Designing a nanobody against an actinomycete N-acetyltransferase

The target is an N-acetyltransferase family protein from Actinomycetes, possibly a single domain of it. Its site is largely hydrophobic, formed by helices, neighbouring strands and loops.

Target sequence: MADVSVRPARPDDADEVARIQVETWRTAYRLILPAPILDGLSADDAVPAWRAAITAPPSPRHHVLVAMEGEWRVGFVAFGPADDLEA

Starting nanobody: EVKLVESGGGLVQPGGSLRLSCAASGSILGLSPMGWYRQTPGKQRDLVADISLPGRTNYGDSVKGRFTISRDNTKNTVYLQMNSLKPEDTAVYYCYGEDPAFQEYWGQGTQVTVSS

In silico complex, binder last:
Amino acid sequence: MADVSVRPARPDDADEVARIQVETWRTAYRLILPAPILDGLSADDAVPAWRAAITAPPSPRHHVLVAMEGEWRVGFVAFGPADDLEA
Amino acid sequence: EVKLVESGGGLVQPGGSLRLSCAASGSILGLSPMGWYRQTPGKQRDLVADISLPGRTNYGDSVKGRFTISRDNTKNTVYLQMNSLKPEDTAVYYCYGEDPAFQEYWGQGTQVTVSS
């Protein structure tokens, strides 16, 4: 297994975070949500929301972290203070 | 624009039942979890119940066993079945949802009053 590391997200990660989030939802919820709802998700439309979450989080205890394998961004996690971890 | 619309509140006798509904619209990122908080005058909002898209639930200690949250993913709607209602359940119930990018969305609130 190659080196895997975690770093804070930067504003220029917002497009990749949005793409990963939408693809993860389409995969994880394929059997739970109707196809029209999943097809309506848009990574491009979600980029501004993710950029805001990265640059201006609701509090200092809200974090977006990016998982790296070498130079590749392979995942992310987003979490806040009282409600534990959310992806 | 995200909107949360609650319905189902009202006046009920102790021991009675109510069912709250909250329909969500306009979310680009999806909402998970969704659920309810409640507030009485002079107090902070307390979690009543929430439910994630896969179906994981959390309940406030004072409502466990009496309230059941459920979710209809085809309608983007959550339901709170409230049984064995007590006077201390009297409060404004706010629908709540969170998107993956930390945005919180709140409904306008619906009054539940449990009184003889």

Numbering is sequential along each chain, not an antibody scheme. All structures and binding effects here come from computation, not experiment.

Initially, the binder's CDR1 loop rests Ile28 and Leu29 against target Asp45 and Ala46. In CDR2, Leu53 and Pro54 meet target Tyr29. In CDR3, Pro100 and Ala101 lie against target Trp50, while Phe102 occupies a pocket lined by target Ala53, Pro58, His62, Val64, Ala78 and Phe79.

Does Leu53→Phe/Pro100→Leu give the target a stronger partner than the starting design? Prediction: no, a far weaker one. Both original residues touch target Trp25, and their bulkier replacements may crowd it. No reliable bound arrangement emerges, so the blame cannot be divided.

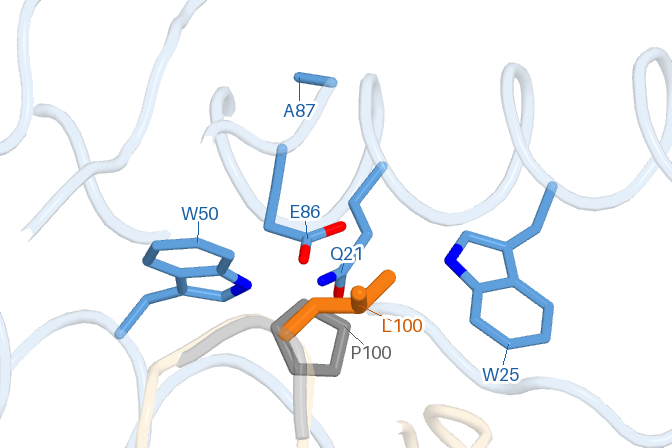
Pro100→Leu near target Gln21, Trp25 and Trp50, with the old side chain gray, the new one orange and the target's residues blue. In every panel, a dashed line is a polar contact in that particular model; only those that persist from model to model count as bonds in the text.

If Ile28→Leu/Pro33→Thr were made in CDR1, would binding suffer? Prediction: no, it would improve. Leu28 touches target Asp45 as isoleucine did, and binder position 33 makes no lasting contact either way. Binder Leu29 gains target Ala49, suggesting that the loop settles differently. Both mutations are carried forward, with neither singled out.

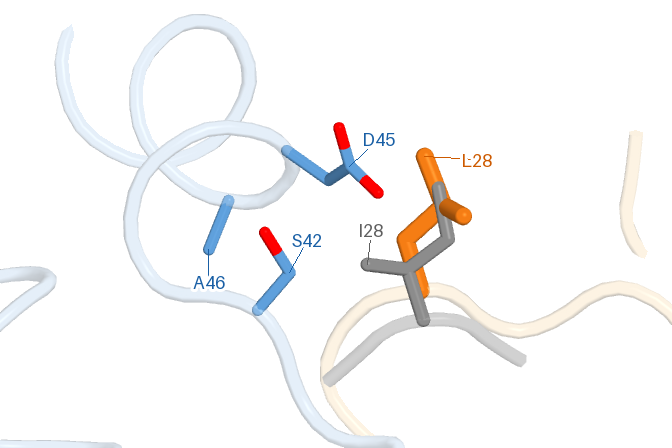
Ile28→Leu beside target Ser42, Asp45 and Ala46.

Does Asp99→Ser in CDR3 damage the interface? Prediction: no, it likely benefits binding. Neither side chain steadily touches the target, but binder Ser27 gains target Asp45, and binder Leu29 trades target Ala49 and Trp50 for Gln21 and Val22. Binder Pro100 leaves target Trp25. Removing a negative charge near an acidic protein may help, or the loops may simply sit better. Ser99 stays.

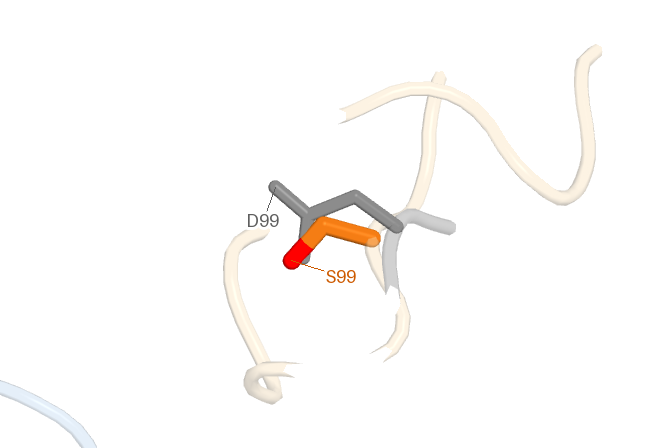
Asp99→Ser, with no target residue close enough to draw.

Does Leu53→Phe alone make this a weaker binder? Prediction: yes, much weaker. The ring keeps leucine's contacts with target Trp25 and Tyr29 and adds Leu33, but binder Leu29 loses target Gln21 and Trp25. Extra bulk in CDR2 apparently unsettles CDR1.

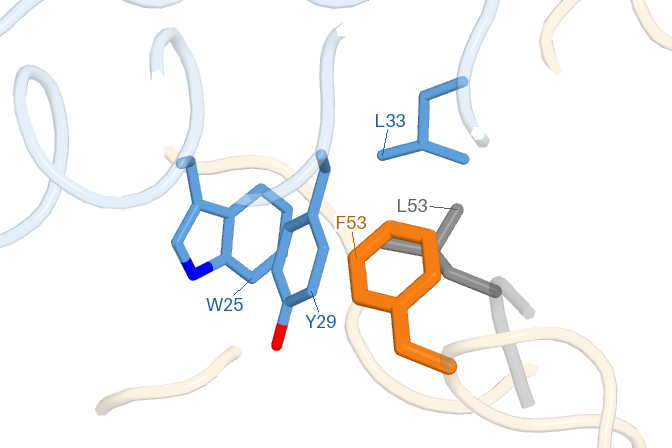
Leu53→Phe among target Trp25, Tyr29 and Leu33.

Would the Ser27→Asn/Ala101→Pro variant bind less well than the best design so far? Prediction: yes, far less well. Serine lay against target Asp45 and alanine against target Ala49 and Trp50, but now the binder cannot be placed with confidence. Proline may distort CDR3, though asparagine could also be responsible.

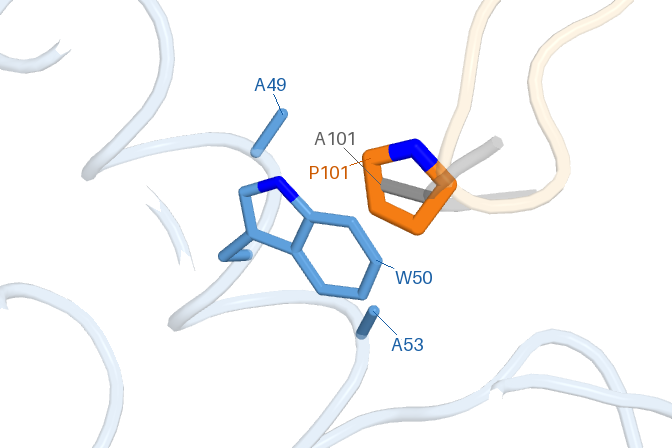
Ala101→Pro near target Ala49, Trp50 and Ala53.

Does Ala101→Phe improve binding, or is it a liability? Prediction: it is a serious liability. Phenylalanine touches the same target Ala49 and Trp50, while binder Phe102 loses target His63. A space that suits a methyl group probably cannot take a ring without disturbing its neighbour.

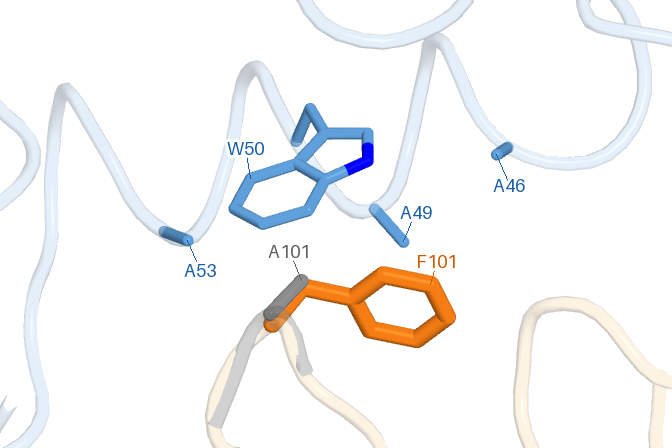
Ala101→Phe beside target Ala46, Ala49, Trp50 and Ala53.

Can you tell whether Pro100→Ile/Ala101→Met makes a stronger partner than the best design so far? Prediction: it makes a much weaker one. Two compact residues against target Trp50 become larger, and no dependable complex is found. Crowding or the loss of proline's rigidity could explain this.

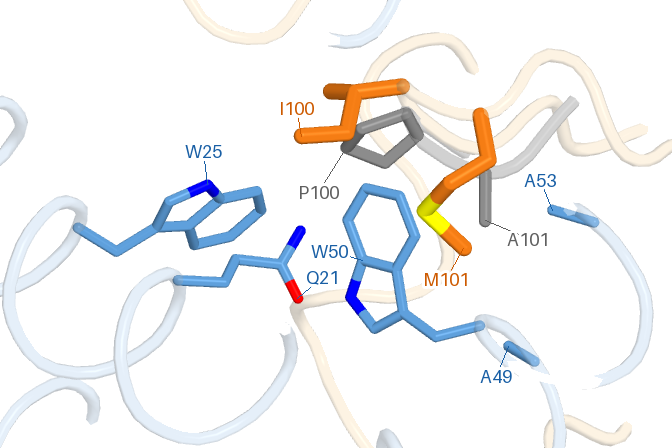
Pro100→Ile/Ala101→Met near target Trp25, Ala49 and Trp50.

With Phe102→Trp, would binding suffer? Prediction: no, it would hold about steady. Tryptophan touches the same target pocket residues, including His63, Val64 and Phe79. The pocket seems to accept a larger aromatic without rewarding it, and Phe102 remains.

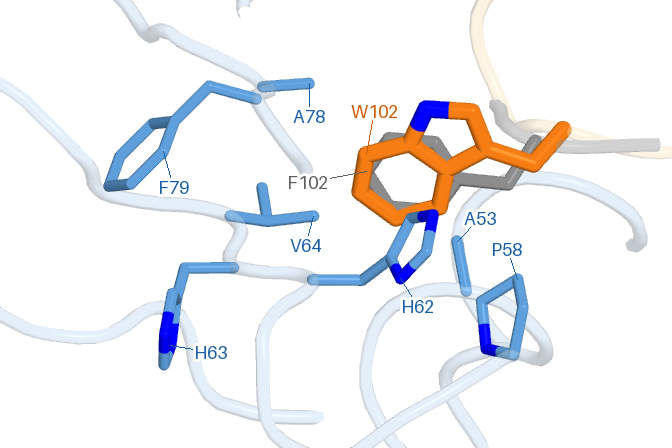
Phe102→Trp among target Pro58, His62, Val64 and Phe79.

Would you expect Phe102→Tyr to damage the interface? Prediction: yes, binding likely suffers badly. Tyrosine hydrogen-bonds to the backbone of target His63 and Phe79, but loses phenylalanine's packing against His63 and Val64. Burying a hydroxyl strips away its water, and the new bonds may not repay that cost.

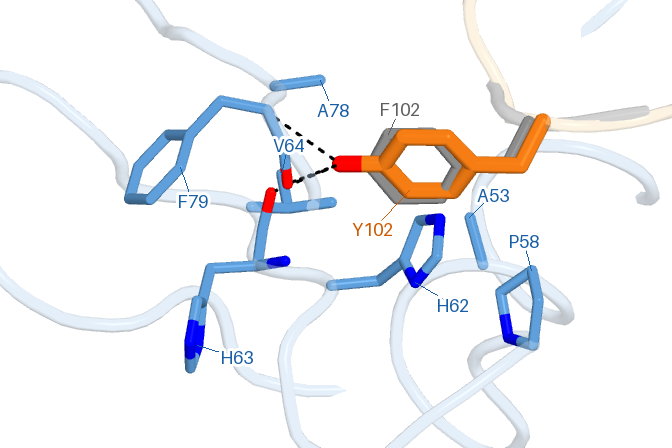
Phe102→Tyr near target His63, Val64 and Phe79.

Does Leu29→His/Phe102→Tyr weaken the binder? Prediction: yes, greatly. Tyr102 forms the same hydrogen bonds. His29 retains a bond from its backbone to target Gln21 and touches Ala46, but gives up leucine's packing on target Gln21, Val22, Trp25 and Leu41. Since tyrosine alone is so costly, histidine's share is unclear.

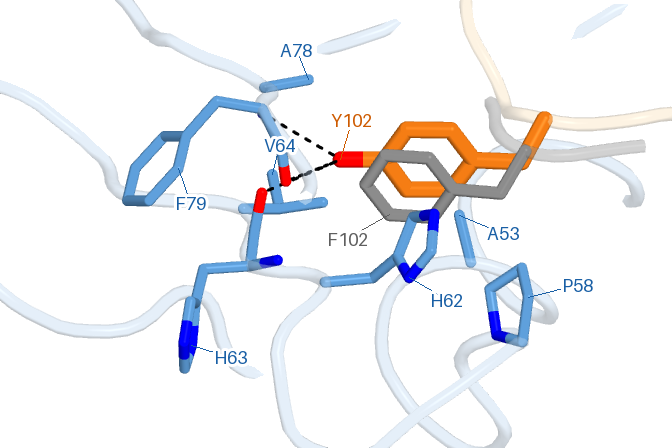
Phe102→Tyr, from the double mutant, near target His62, His63 and Phe79.

Would the Gly30→Leu variant bind less well than the best design so far? Prediction: no, it would bind far better. Glycine has no steady contact, whereas leucine rests on target Ala46. Binder Gln103 also now touches target Ala49 and hydrogen-bonds to its backbone. Leucine plausibly covers exposed nonpolar surface and steadies CDR1, and it is retained.

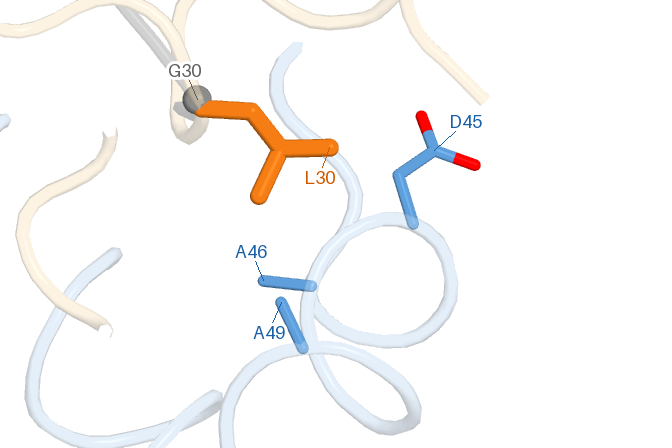
Gly30→Leu beside target Asp45, Ala46 and Ala49.

Is Phe102→Asn an improvement or a liability? Prediction: a major liability. Of the target pocket that phenylalanine fills, asparagine touches only Phe79, and binder Ala101 and Gln103 lose their packing on target Ala49. A small polar side chain probably leaves this hydrophobic hollow underfilled.

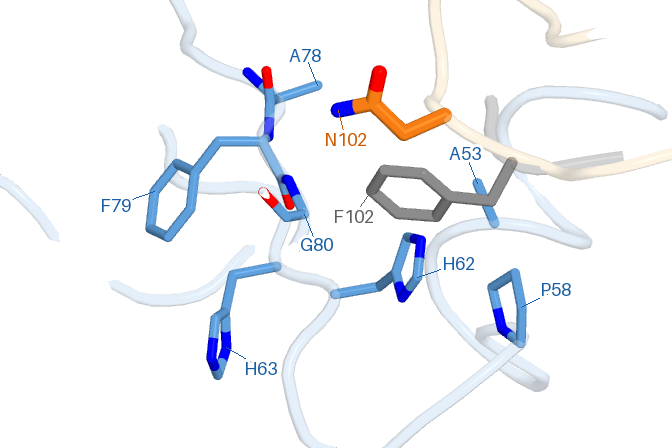
Phe102→Asn near target His62, Ala78 and Phe79.

Does Leu29→Asn/Ser32→Leu give the target a stronger partner? Prediction: no, a far weaker one. Asn29 abandons leucine's hydrophobic patch and hydrogen-bonds to target Asp45 and the Ser42 backbone. Binder Leu32 reaches target Trp25, which serine did not, while binder Leu30 loses target Ala46. Lost nonpolar packing is a likely cause, though either mutation may contribute.

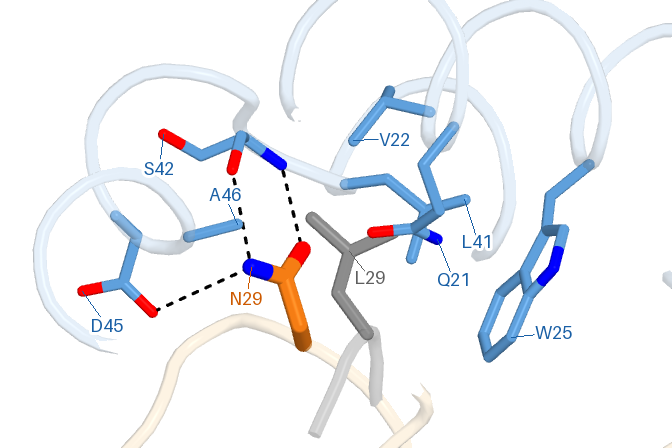
Leu29→Asn near target Gln21, Val22, Leu41, Ser42 and Asp45.

If Pro100→Trp/Gln103→His were made, would binding suffer? Prediction: yes, severely. His103 preserves glutamine's contacts with target Ala49. Trp100 keeps target Trp50 and adds Trp25, but binder Leu29 loses target Val22, Leu41 and its bond to Gln21. The large ring may displace CDR1, although the pair leaves that unproven.

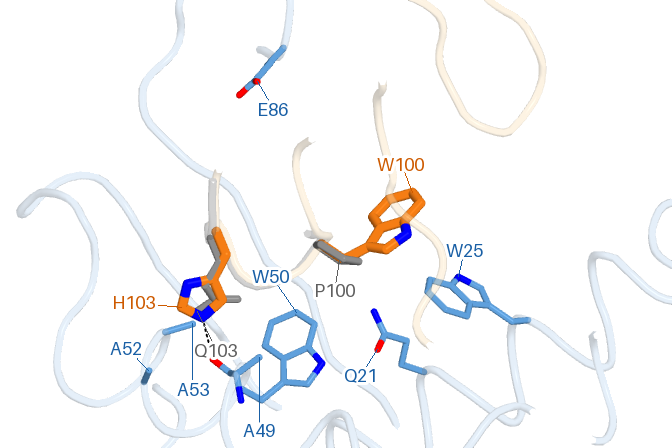
Pro100→Trp/Gln103→His near target Trp25, Ala49 and Trp50.

Does Phe102→Val harm the interface? Prediction: yes, binding likely falls sharply. Valine keeps target His62, Ala78 and Phe79 but misses the rest of the pocket. The binder shifts, and its Leu29 leaves target Gln21. Hydrophobic character without a ring's reach seems insufficient.

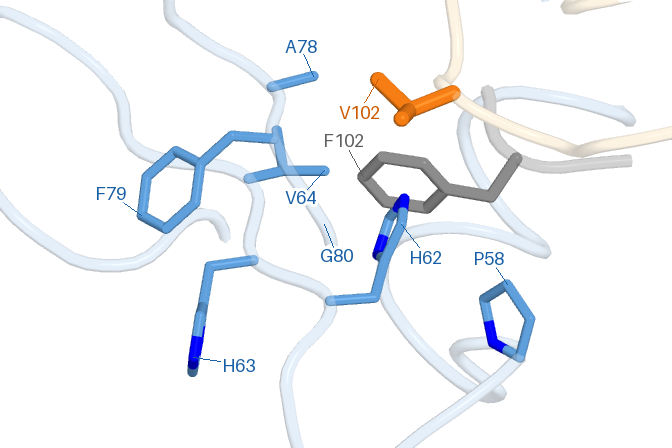
Phe102→Val near target His62, Ala78 and Phe79.

Does Leu53→Met make this a weaker binder? Prediction: yes, by a wide margin. Like phenylalanine, methionine adds target Leu33 to leucine's Trp25 and Tyr29, while binder Leu29 loses target Gln21. Binder Ser27 also leaves target Asp45. Both longer side chains appear to reach further at CDR1's expense.

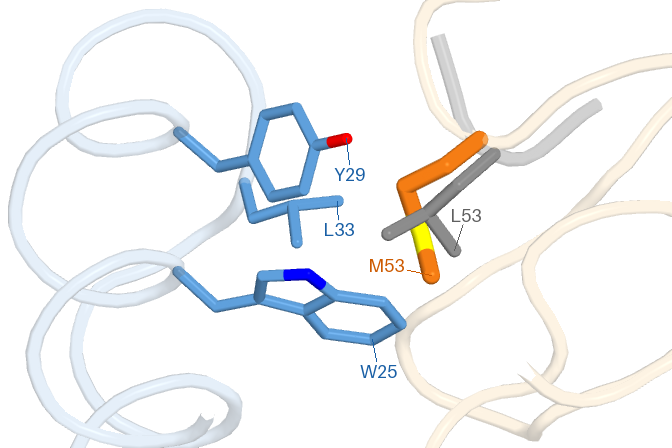
Leu53→Met among target Trp25, Tyr29 and Leu33.

Would the Ser27→Tyr variant bind less well than the best design so far? Prediction: yes, much less well. Tyrosine fails to keep serine's contact with target Asp45, and binder Leu29 loses target Gln21 and Ala46. The ring may be too large for CDR1 to stay seated.

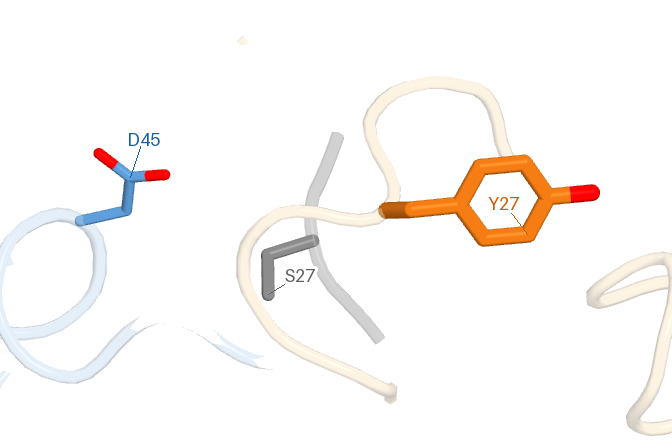
Ser27→Tyr near target Asp45.

Does Pro54→Ile improve binding, or is it a liability? Prediction: neither, it is roughly neutral. Isoleucine keeps proline's contact with target Tyr29 and adds Ile32, a gain that evidently counts for little. Pro54 remains.

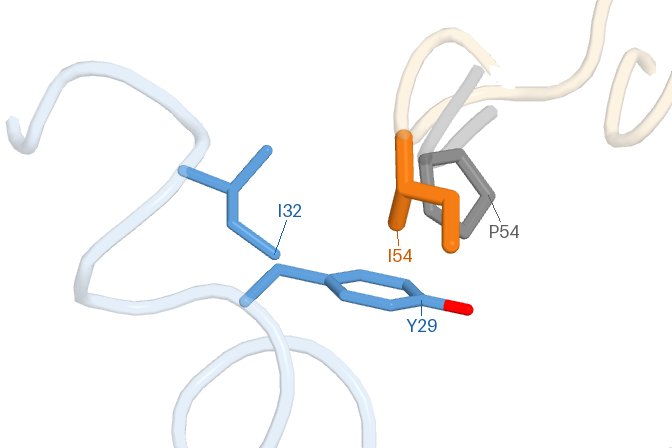
Pro54→Ile beside target Tyr29 and Ile32.

The best design overall carries Ile28→Leu/Gly30→Leu/Pro33→Thr/Asp99→Ser. It is predicted to bind far better than the starting nanobody, with a confidently modelled interface.

Final nanobody: EVKLVESGGGLVQPGGSLRLSCAASGSLLLLSTMGWYRQTPGKQRDLVADISLPGRTNYGDSVKGRFTISRDNTKNTVYLQMNSLKPEDTAVYYCYGESPAFQEYWGQGTQVTVSS

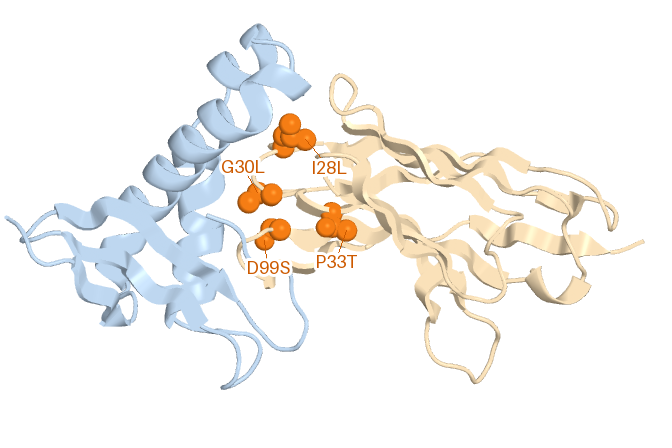
The final complex, with the target pale blue, the binder pale orange and side chains that differ from the start as orange spheres.

So what does this target want? The predictions favor phenylalanine, or equally tryptophan, at binder position 102, filling the pocket around target Val64 and Phe79. In CDR1 they favor Leu29 on the patch around target Val22, Trp25 and Leu41, with Leu30 covering target Ala46 and a small Ser27 beside target Asp45. Binder Leu53 suits target Trp25 and Tyr29, while position 54 accepts proline or isoleucine. Compact Pro100 and Ala101 suit target Trp50, and serine is preferred to aspartate at binder position 99. The evidence for binder positions 29 and 100 comes only from paired mutations.

The predictions argue against tyrosine or small residues at binder position 102, and against extra bulk at 27, 53 and 101. Above all, they favor keeping the Phe102 and Leu29 packing intact, since new contacts or hydrogen bonds gained at its expense seldom pay.